# Mutating an antibody Fv against an ester cyclase

The target is an ester cyclase from Actinomycetospora: MTEDIEEKARASVEAFNRGDWDAVRATLAPGYIYEETGTNERYEGPDAVIAALQDWKTAFPDATGEIVRIATCGETSILEIVWHGTHFGPIDTGAGVLPPSGRAGSFWAVMWQEWDDGLLVHERHHIDLLTMLANIGAVPAPA

The starting Fv, numbered sequentially along each chain: VH: EVQLVESGGGLVQPGGSLRLSCAASGFTIFANAIHWVRQAPGKGLEWVGWIYPIMGGSDYADSVKGRFTISADTSKNTAYLQMNSLRAEDTAVYYCARNKSPHTYWGQGTLVTVSS VL: DIQMTQSPSSLSASVGDRVTITCRASQDVGSQLAWYQQKPGKAPKLLIYSADRLQSGVPSRFSGSGSGTDFTLTISSLQPEDFATYYCQQSEFSRTTFGQGTKVEIK

Predicted structure:
């Protein structure tokens, strides 16, 4: 189970990296809950989650996660990831669409994942939103 | 559970001032645009303005610009609508909303009546 | 500001009728168009976002179409609970303006 969970977690990130939504969906339980900190977004069910991930790929078509470390404990996996991407697509901010900046960058994240019977049932994705916004010029860079 | 709760509505005389509050729970307003939308009795929805704290911006409808100010206190997770130089035309139910589709949340609204 | 013009301002229809409501933007808003339903005394409810995407929990009889400046909301078979006022809203530009509304009444 531990080795199987680590393999599944890697495969899910790699599926996202190549935009294989059928492969991403195959990892998700019907009642899957996906949360992002920073953005404070919460998505329930595979359809809503896939749409949210596709929104990230719209903004950053080349978005790729580089897994730095995986730890597992029981049916929990924890991933340290660096997300790479170039802001080539629009971002819907909820207060108008932010046009693409063309700027590339990276930011750190941690994914805290819970599994049940080989399917992902919950993920809390802790993203460094301030760095992401600074990379694309939406806020001043940290000092 | 995401909630938005408006408060501070009431009766005020023309030329007066009133401050509305929008207390948010279940998400942080720091990383979200918070909108104010009003609806006069028997009329349609009118966007009033928004604040987006992390991006450091706000914007207003022409009908209220210069008279209304939106602010946020992120430590209290609360947005405010300061309304000055009120007119009878400002009589409406005022909603606050986190309005980023498909994730939209609206408060119940608070009534502001501007009448002598 | 972007002007959003809905047609008609009101309509009457029978249960089972196909109803269409149009929304025209004064500038190109791409697909950044939402449709809301509002019943008296209630906050608006999102029906359609991104011009043609159905919100979770909304009946499949609702659909949206269009892009650019011309958009349509369709109710394929009107039901008694669809008595409401409908609003379009653009979110392409910072000032996220609403249409003036369309009141749907059942005969």
């Amino acid at each position: 189970m531990t080795e199987d969970i680590e393999e599944k977690a890697r495969a899910s990130v790699e599926a996202f990296n190549r935009g294989d939504w059928d492969a991403v969906r195959a990892t998700l339980a019907p009642g899957y809950i996906y949360e992002e900190t920073g953005t404070n977004e919460r998505y329930e069910g595979p359809d809503a989650v896939i749409a949210a991930l596709q929104d990230w790929k719209t903004a950053f078509p080349d978005a790729t996660g580089e897994i730095v470390r995986i730890a597992t404990c029981g049916e929990t996996s924890i991933l340290e990831i660096v997300w790479h991407g170039t802001h080539f697509g629009p971002i819907d901010t909820g207060a108008g669409v932010l046009p693409p900046s063309g700027r590339a960058g990276s930011f750190w994240a941690v994914m805290w994942q819970e599994w049940d019977d080989g399917l992902l049932v919950h993920e809390r994705h802790h993203i460094d939103l301030l760095t992401m916004l600074a990379n694309i010029g939406a806020v001043p860079a940290p000092a | 559970e995401v909630q938005l709760v408006e408060s501070g509505g009431g009766l005020v005389q023309p030329g007066g001032s009133l401050r509305l509050s929008c207390a948010a729970s279940g998400f942080t307003i720091f990383a979200n645009a918070i909108h104010w939308v009003r609806q006069a009795p028997g009329k349609g929805l009118e966007w009033v303005g928004w604040i987006y704290p992390i991006m450091g911006g706000s914007d207003y409808a022409d009908s209220v610009k210069g008279r209304f100010t939106i602010s946020a206190d992120t430590s209290k997770n609360t947005a405010y609508l300061q309304m000055n130089s009120l007119r009878a035309e400002d009589t409406a139910v005022y909603y606050c909303a986190r309005n980023k589709s498909p994730h939209t949340y609206w408060g119940q609204g608070t009534l502001v009546t501007v009448s002598s | 500001d972007i002007q959003m013009t809905q047609s008609p301002s009101s309509l009457s229809a029978s249960v089972g009728d196909r109803v269409t409501i149009t929304c025209r933007a004064s500038q190109d808003v791409g697909s950044q168009l939402a449709w809301y339903q509002q019943k008296p005394g209630k906050a608006p409810k999102l029906l359609i976002y991104s011009a043609d995407r159905l919100q979770s929990g909304v009946p499949s009889r609702f659909s949206g179409s269009g892009s650019g400046t011309d958009f349509t909301l369709t109710i394929s078979s009107l039901q008694p609970e669809d008595f409401a006022t409908y609003y379009c809203q653009q979110s392409e530009f910072s000032r996220t303006t609403f249409g003036q509304g369309t009141k749907v009444e059942i005969k």

Every structure and outcome here is a computer prediction, with nothing measured in a lab.

## Mutant 1

Heavy-chain Ala33Thr + Ile54Tyr changes an alanine that grazes the target's Thr93, Gly94 and Ala95 and an isoleucine resting against its Leu129 and Leu133. Does this hurt predicted binding?

Yes, severely. The mutant cannot be placed reliably on the target. Either larger side chain might crowd its site, but their effects cannot be separated.

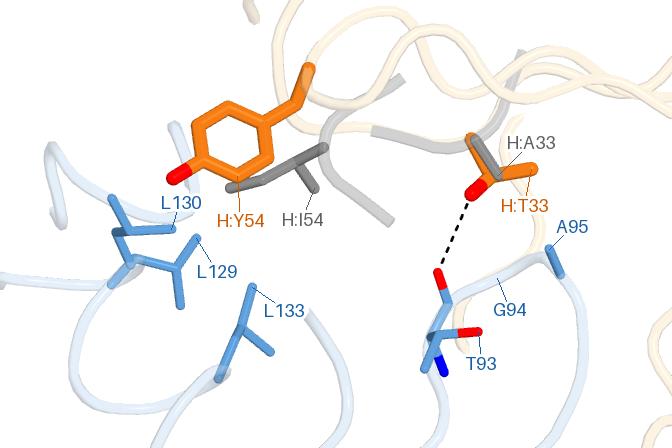
Heavy-chain Ala33Thr + Ile54Tyr near target Thr93 to Ala95, Leu129 and Leu133, with old side chains gray, new ones orange and target residues blue. These views use one predicted model apiece and draw its polar contacts as dashes; the discussion ignores those that don't recur across predictions.

## Mutant 2

Heavy-chain Arg98Thr replaces an arginine that forms a salt bridge with target Glu41. True or false: the mutant is predicted to bind less tightly than the starting design?

True, by a wide margin. No dependable binding arrangement emerges. Threonine is short and uncharged, so the lost charge pairing is a likely cause.

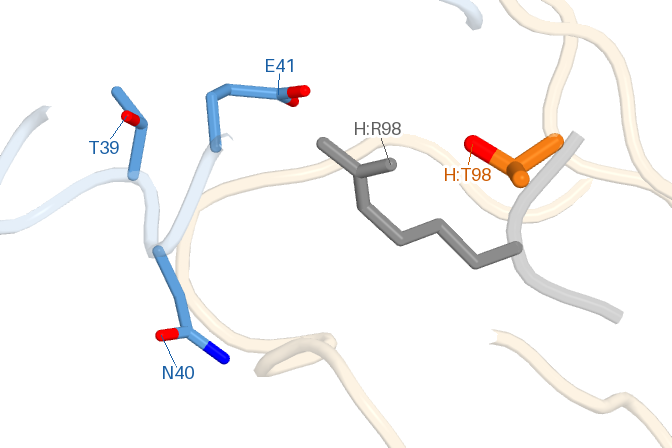
Heavy-chain Arg98Thr beside target Thr39, Asn40 and Glu41.

## Mutant 3

Light-chain Phe93Trp + Ser94Thr alters residues that only brush target Gly96 and, for the serine, Ala95. Is predicted binding stronger or weaker?

Much weaker, and the model cannot settle on a complex. Both mutations add bulk, which may distort this antibody loop, though the faint original contacts explain little.

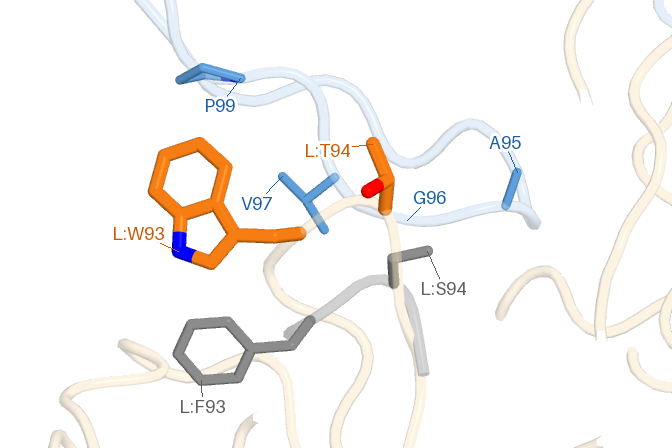
Light-chain Phe93Trp + Ser94Thr near target Ala95, Gly96, Val97 and Pro99.

## Mutant 4

In heavy-chain Ala33Tyr + light-chain Glu92Asp, the old alanine skims target Thr93 to Ala95, while the glutamate lies against target Val97 and shares a backbone hydrogen bond with it. Would you agree that the mutant is a better predicted binder?

You should disagree: it fares far worse, with no trustworthy placement. Tyrosine may not fit beside the target loop, or the shorter aspartate may cover Val97 poorly.

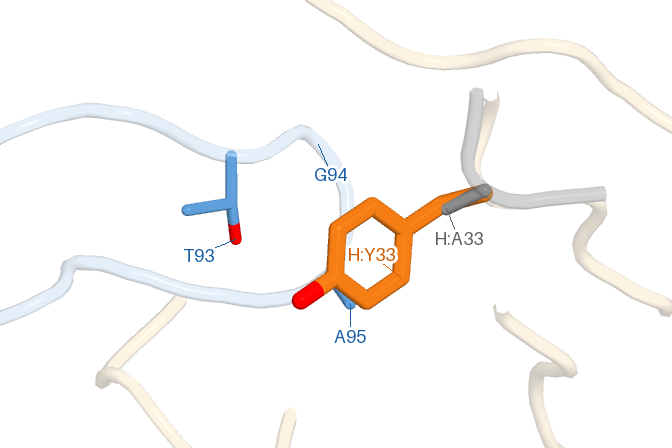
Heavy-chain Ala33Tyr beside target Thr93, Gly94 and Ala95.

## Mutant 5

Heavy-chain His35Phe + Lys100Ile replaces a histidine that hydrogen-bonds to the backbone of target Gly94. The lysine pairs with the target's Glu41, bonds to its Asp92 backbone and lies along Thr93 and Gly94. Does predicted binding go up, go down or stay flat?

Down, steeply. The complex becomes too uncertain to interpret. Neither new side chain can hydrogen-bond or pair with a charge, which probably suits this polar patch badly.

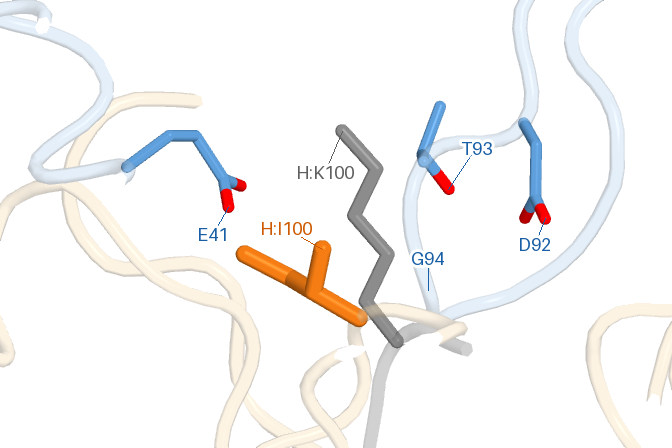
Heavy-chain Lys100Ile, overlaid on the earlier design's pose, with target Glu41, Asp92, Thr93 and Gly94.

## Mutant 6

Light-chain Glu92Tyr changes the glutamate that rests on target Val97 and bonds to it backbone to backbone. Would this count as affinity maturation in the model?

Yes, predicted affinity rises greatly, and this becomes the best design so far. Tyrosine keeps the backbone bond and the packing. Elsewhere, light-chain Thr96 settles against target Ala95, while heavy-chain His103 loses its hydrogen bond to target Glu41. An aromatic ring is plausibly a better neighbor for valine than a carboxylate, which is costly to pull out of water.

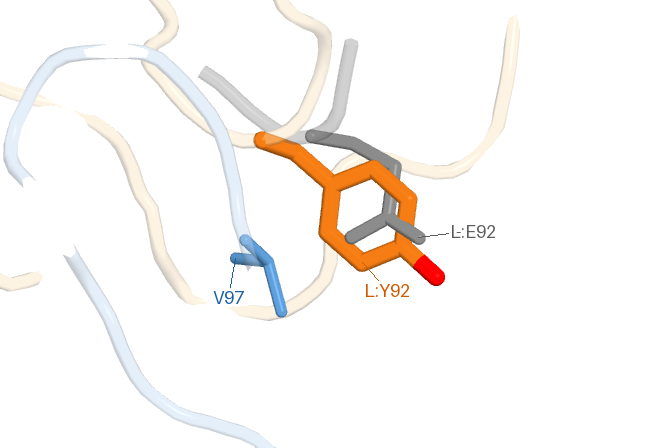
Light-chain Glu92Tyr beside target Val97.

## Mutant 7

With light-chain Tyr92 carried forward, the next pair is heavy-chain Ile54Thr + light-chain Ser56Gly. The isoleucine now nestles among target Leu129, Leu130 and Leu133, and the serine has no consistent partner. Does predicted binding suffer?

Yes, badly. Thr54 leaves the leucines and merely grazes target Val139, while Gly56 finds no regular contact. Heavy-chain Arg98 also loses a bond to the target's Thr39 backbone. Giving up the hydrophobic helix patch seems the likelier cause, although glycine could also loosen its own loop.

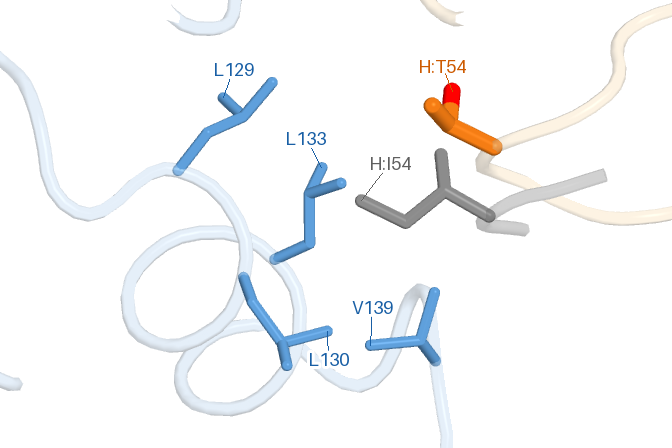
Heavy-chain Ile54Thr with target Leu129, Leu130, Leu133 and Val139.

## Mutant 8

Light-chain Tyr92Ile + Ser94Asn replaces the tyrosine holding target Val97 and the serine lightly touching target Ala95 and Gly96. True or false: modelled binding is looser than for the best design so far?

True, much looser, and no credible complex forms. A branched aliphatic side chain may be a poor substitute for the ring, or asparagine may upset the loop's shape.

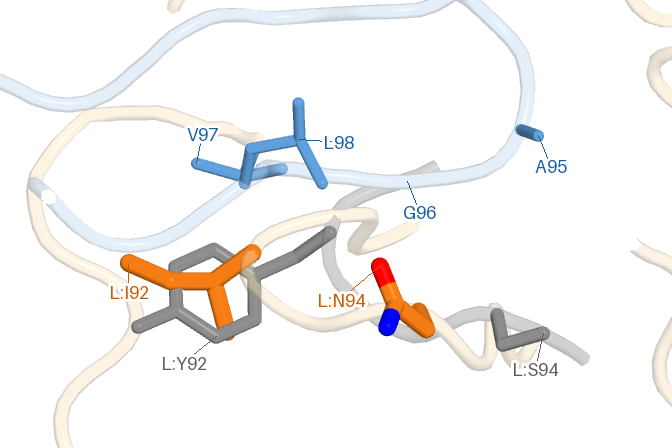
Light-chain Tyr92Ile + Ser94Asn near target Ala95 to Leu98.

## Mutant 9

Heavy-chain Ala31Ile + Met55Val changes an alanine just reaching target Gly38 and Leu129 and a methionine lying against target Leu98. Should we expect stronger or weaker binding?

The prediction is far weaker. Ile31 meets target Leu129, but heavy-chain Ile54 loses its hold on Leu129 and Leu130. Val55 gives up Leu98 and only brushes target Ala138 and Val139. Valine may be too short, or the new isoleucine may displace Ile54.

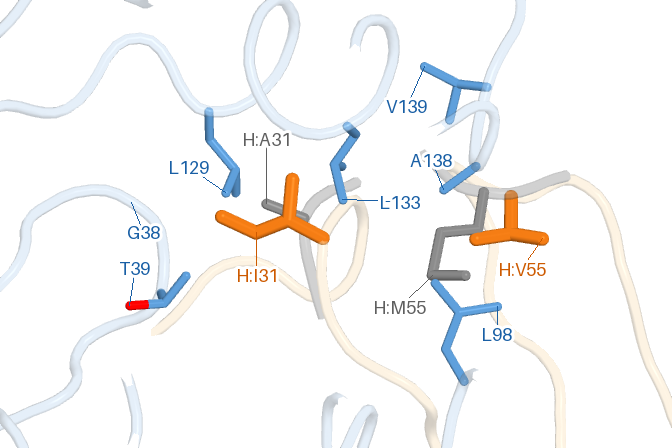
Heavy-chain Ala31Ile + Met55Val with target Gly38, Leu98, Leu129, Ala138 and Val139.

## Mutant 10

Light-chain Phe93Thr removes a ring that makes only glancing contact with target Gly96. Suppose someone claims that this improves predicted binding: do you agree?

The model disagrees, showing a large drop. Thr93 still skims Gly96, so direct contact does not explain it. Light-chain Gln32 and Thr96 lose their packing against target Asp92 and Ala95, respectively, while heavy-chain Ala33 and Tyr52 close on Ala95. The phenylalanine may help position the light-chain loops.

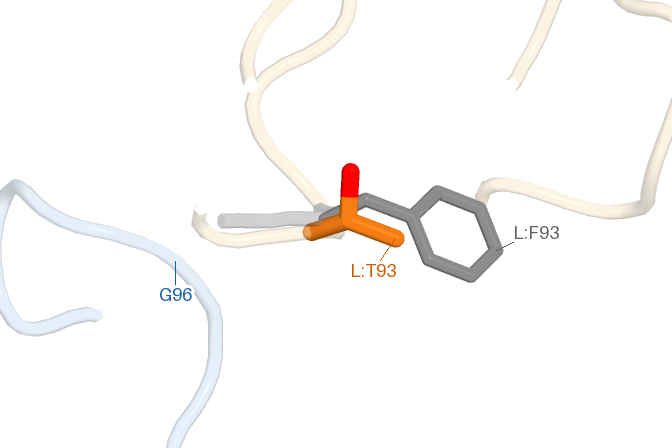
Light-chain Phe93Thr beside target Gly96.

## Mutant 11

In heavy-chain His103Asn + light-chain Gln32Tyr, the old histidine lies along target Glu41, Arg42 and Tyr43 and bonds to the Arg42 backbone. The glutamine sits against target Asp92 and Val97. Is predicted binding up, down or flat?

Up, and both mutations join light-chain Tyr92 in the best design so far. Asn103 gives up Tyr43 but keeps the other contacts and adds a hydrogen bond to Glu41. Tyr32 touches the same residues as the glutamine did. The gain could come from the added bond, the broader ring or both.

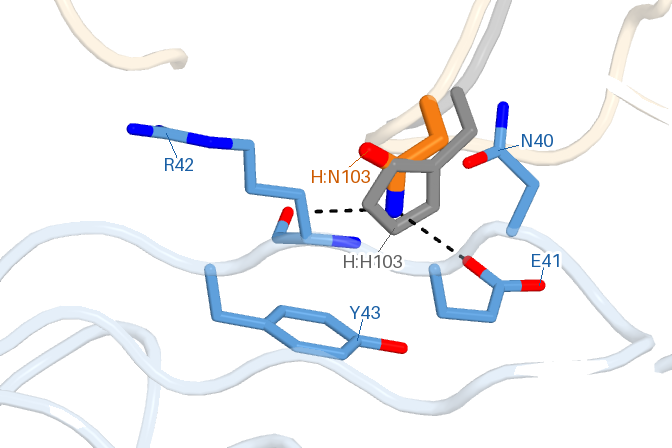
Heavy-chain His103Asn beside target Asn40 to Tyr43.

## Mutant 12

Heavy-chain Asn103Val + light-chain Tyr32Lys replaces the asparagine bonded to the target's Glu41 and Arg42 backbone, and the tyrosine covering its Asp92 and Val97. Does this mature the computed affinity?

No, it erodes it. Val103 still touches Glu41 and Arg42, but without hydrogen bonds. Lys32 keeps the packing and adds a salt bridge to Asp92, which apparently cannot make up for losing the asparagine's bonds, the ring or both.

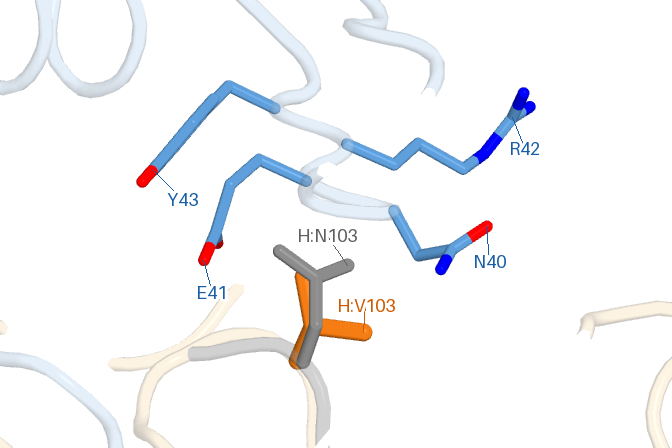
Heavy-chain Asn103Val beside target Asn40 to Tyr43.

## Mutant 13

Heavy-chain Ala31Val enlarges the alanine at the fringe of target Gly38 and Leu129. Is that harmful to predicted binding?

No, it is essentially neutral, and the mutation is not kept. Val31 rests against Leu129, and heavy-chain Asn32 gains a hydrogen bond to target Asn40, without evident benefit. This tolerance hints that Met55Val was the costlier part of mutant 9, though isoleucine at position 31 is bulkier than valine.

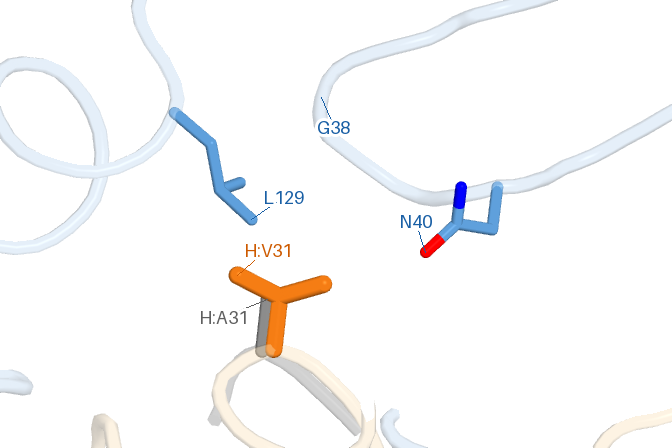
Heavy-chain Ala31Val with target Gly38, Asn40 and Leu129.

## Mutant 14

Heavy-chain Arg98Ser + light-chain Phe93Val removes the arginine that pairs with the target's Glu41 and bonds to its Thr39 backbone, along with the ring grazing its Gly96. True or false: predicted binding is less tight than for the best design so far?

True. Ser98 makes no lasting contact, heavy-chain Asn103 loses its bond to Glu41, and Val93 still grazes Gly96. A weakened network around Glu41 probably contributes. The contacts do not explain why the drop is milder than with threonine at either position in earlier designs.

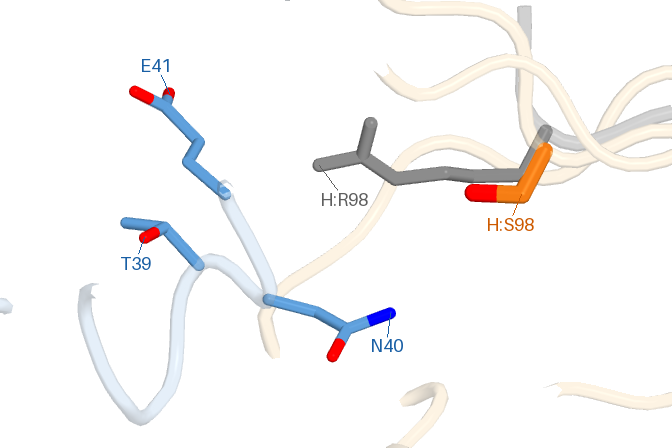
Heavy-chain Arg98Ser beside target Thr39, Asn40 and Glu41.

## Mutant 15

Heavy-chain Arg98Tyr changes only that arginine, the partner of target Thr39 and Glu41. Which word fits the modelled binding, stronger or weaker?

Weaker, by a lot. Tyr98 preserves the bond to the Thr39 backbone but cannot form the salt bridge. Heavy-chain Asn103 again loses its bond to Glu41, and light-chain Arg53 slips off target Ala51. Together with the threonine and serine results, this suggests that the positive charge matters.

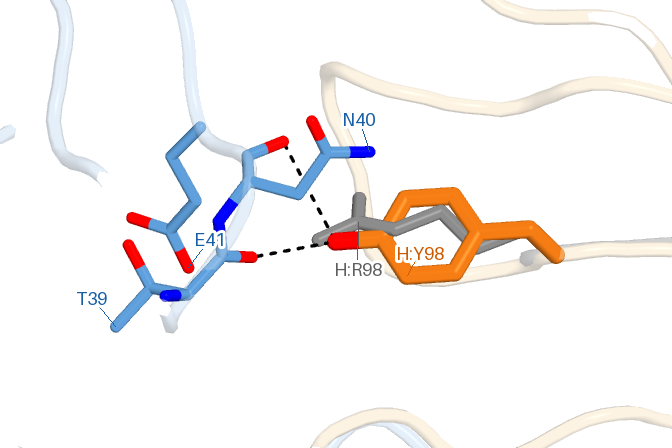
Heavy-chain Arg98Tyr beside target Thr39, Asn40 and Glu41.

## Mutant 16

Heavy-chain Trp50Ile + light-chain Thr96Trp replaces a tryptophan pressed against target Ala95 and a threonine now only skimming target Gly94 to Gly96. Agree or disagree: this is a better predicted binder than the best design so far?

Disagree; it is far worse, and its position on the target is uncertain. Isoleucine may leave a gap beside Ala95, while the new tryptophan may take up room that the target loop needs.

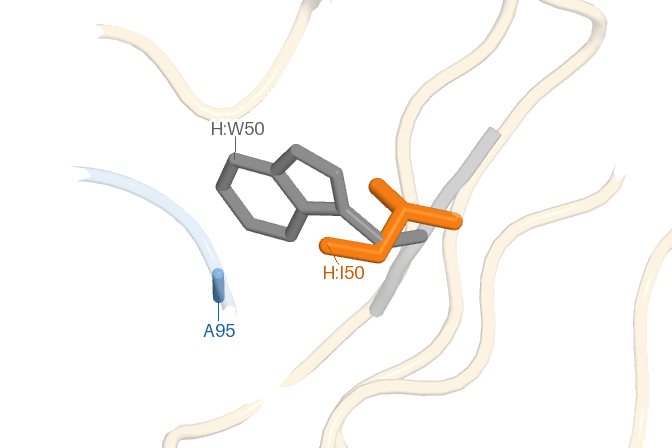
Heavy-chain Trp50Ile beside target Ala95.

## Mutant 17

Heavy-chain Asn99Leu + Lys100Tyr changes an asparagine in faint contact with target Gly94 and the lysine that pairs with target Glu41 while lying along Thr93 and Gly94. Is this expected to mature affinity?

No, predicted affinity falls. Leu99 remains peripheral. Tyr100 keeps the packing, extends it to target Asp92, and hydrogen-bonds to Glu41 and the Asp92 backbone. These contacts may be worth less than the lost salt bridge, though the leucine could share the blame.

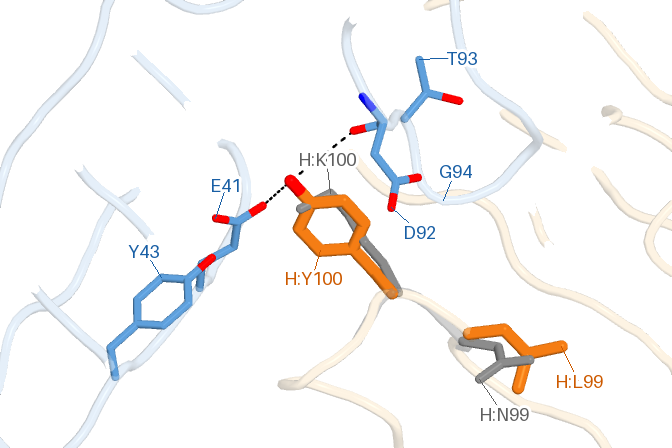
Heavy-chain Asn99Leu + Lys100Tyr with target Glu41, Tyr43 and Asp92 to Gly94.

## What this target wants from a binder

The best design overall is mutant 11, which carries heavy-chain His103Asn and light-chain Gln32Tyr + Glu92Tyr. Its complex is modelled with confidence, and it is predicted to bind far better than the starting design.

Its sequence is: VH: EVQLVESGGGLVQPGGSLRLSCAASGFTIFANAIHWVRQAPGKGLEWVGWIYPIMGGSDYADSVKGRFTISADTSKNTAYLQMNSLRAEDTAVYYCARNKSPNTYWGQGTLVTVSS VL: DIQMTQSPSSLSASVGDRVTITCRASQDVGSYLAWYQQKPGKAPKLLIYSADRLQSGVPSRFSGSGSGTDFTLTISSLQPEDFATYYCQQSYFSRTTFGQGTKVEIK

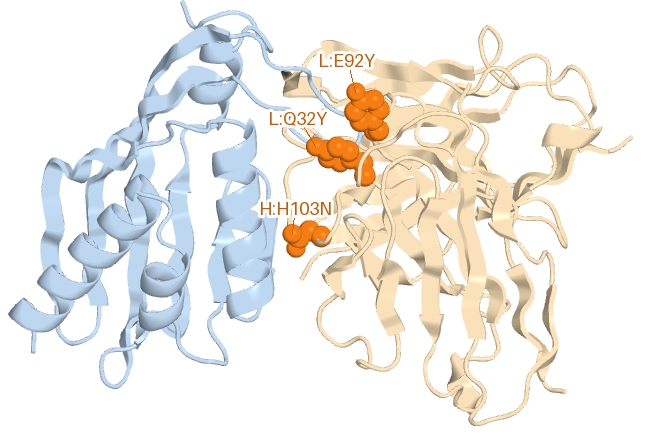
The whole final complex, with the target pale blue, the binder pale orange and side chains that differ from the start as orange spheres.

Around target Glu41, the predictions favor positive charges and hydrogen-bond donors: heavy-chain Arg98, Lys100 and Asn103. The evidence is firmest for Arg98, where single uncharged replacements are very costly.

Along the target loop from Asp92 to Leu98, they favor aromatic surfaces. Light-chain Tyr92 against target Val97 is the only gain traced to a single mutation, and light-chain Tyr32 covers the same valine. Heavy-chain His35 bonds to the loop's backbone, while heavy-chain Trp50, Tyr52 and Met55 meet its Ala95, Thr93 and Leu98, respectively. The target helix bearing Leu130 and Leu133 appears to prefer an aliphatic partner such as heavy-chain Ile54, though that position is changed only in paired mutations.

The predictions argue against removing charge near target Glu41, shortening the hydrophobic side chains at heavy-chain 50, 54 and 55, or adding bulk at heavy-chain 33 and light-chain 94 and 96, with the last two warnings also resting on paired mutations. They favor leaving light-chain Phe93 alone as well, since even a residue with little target contact can be costly to replace.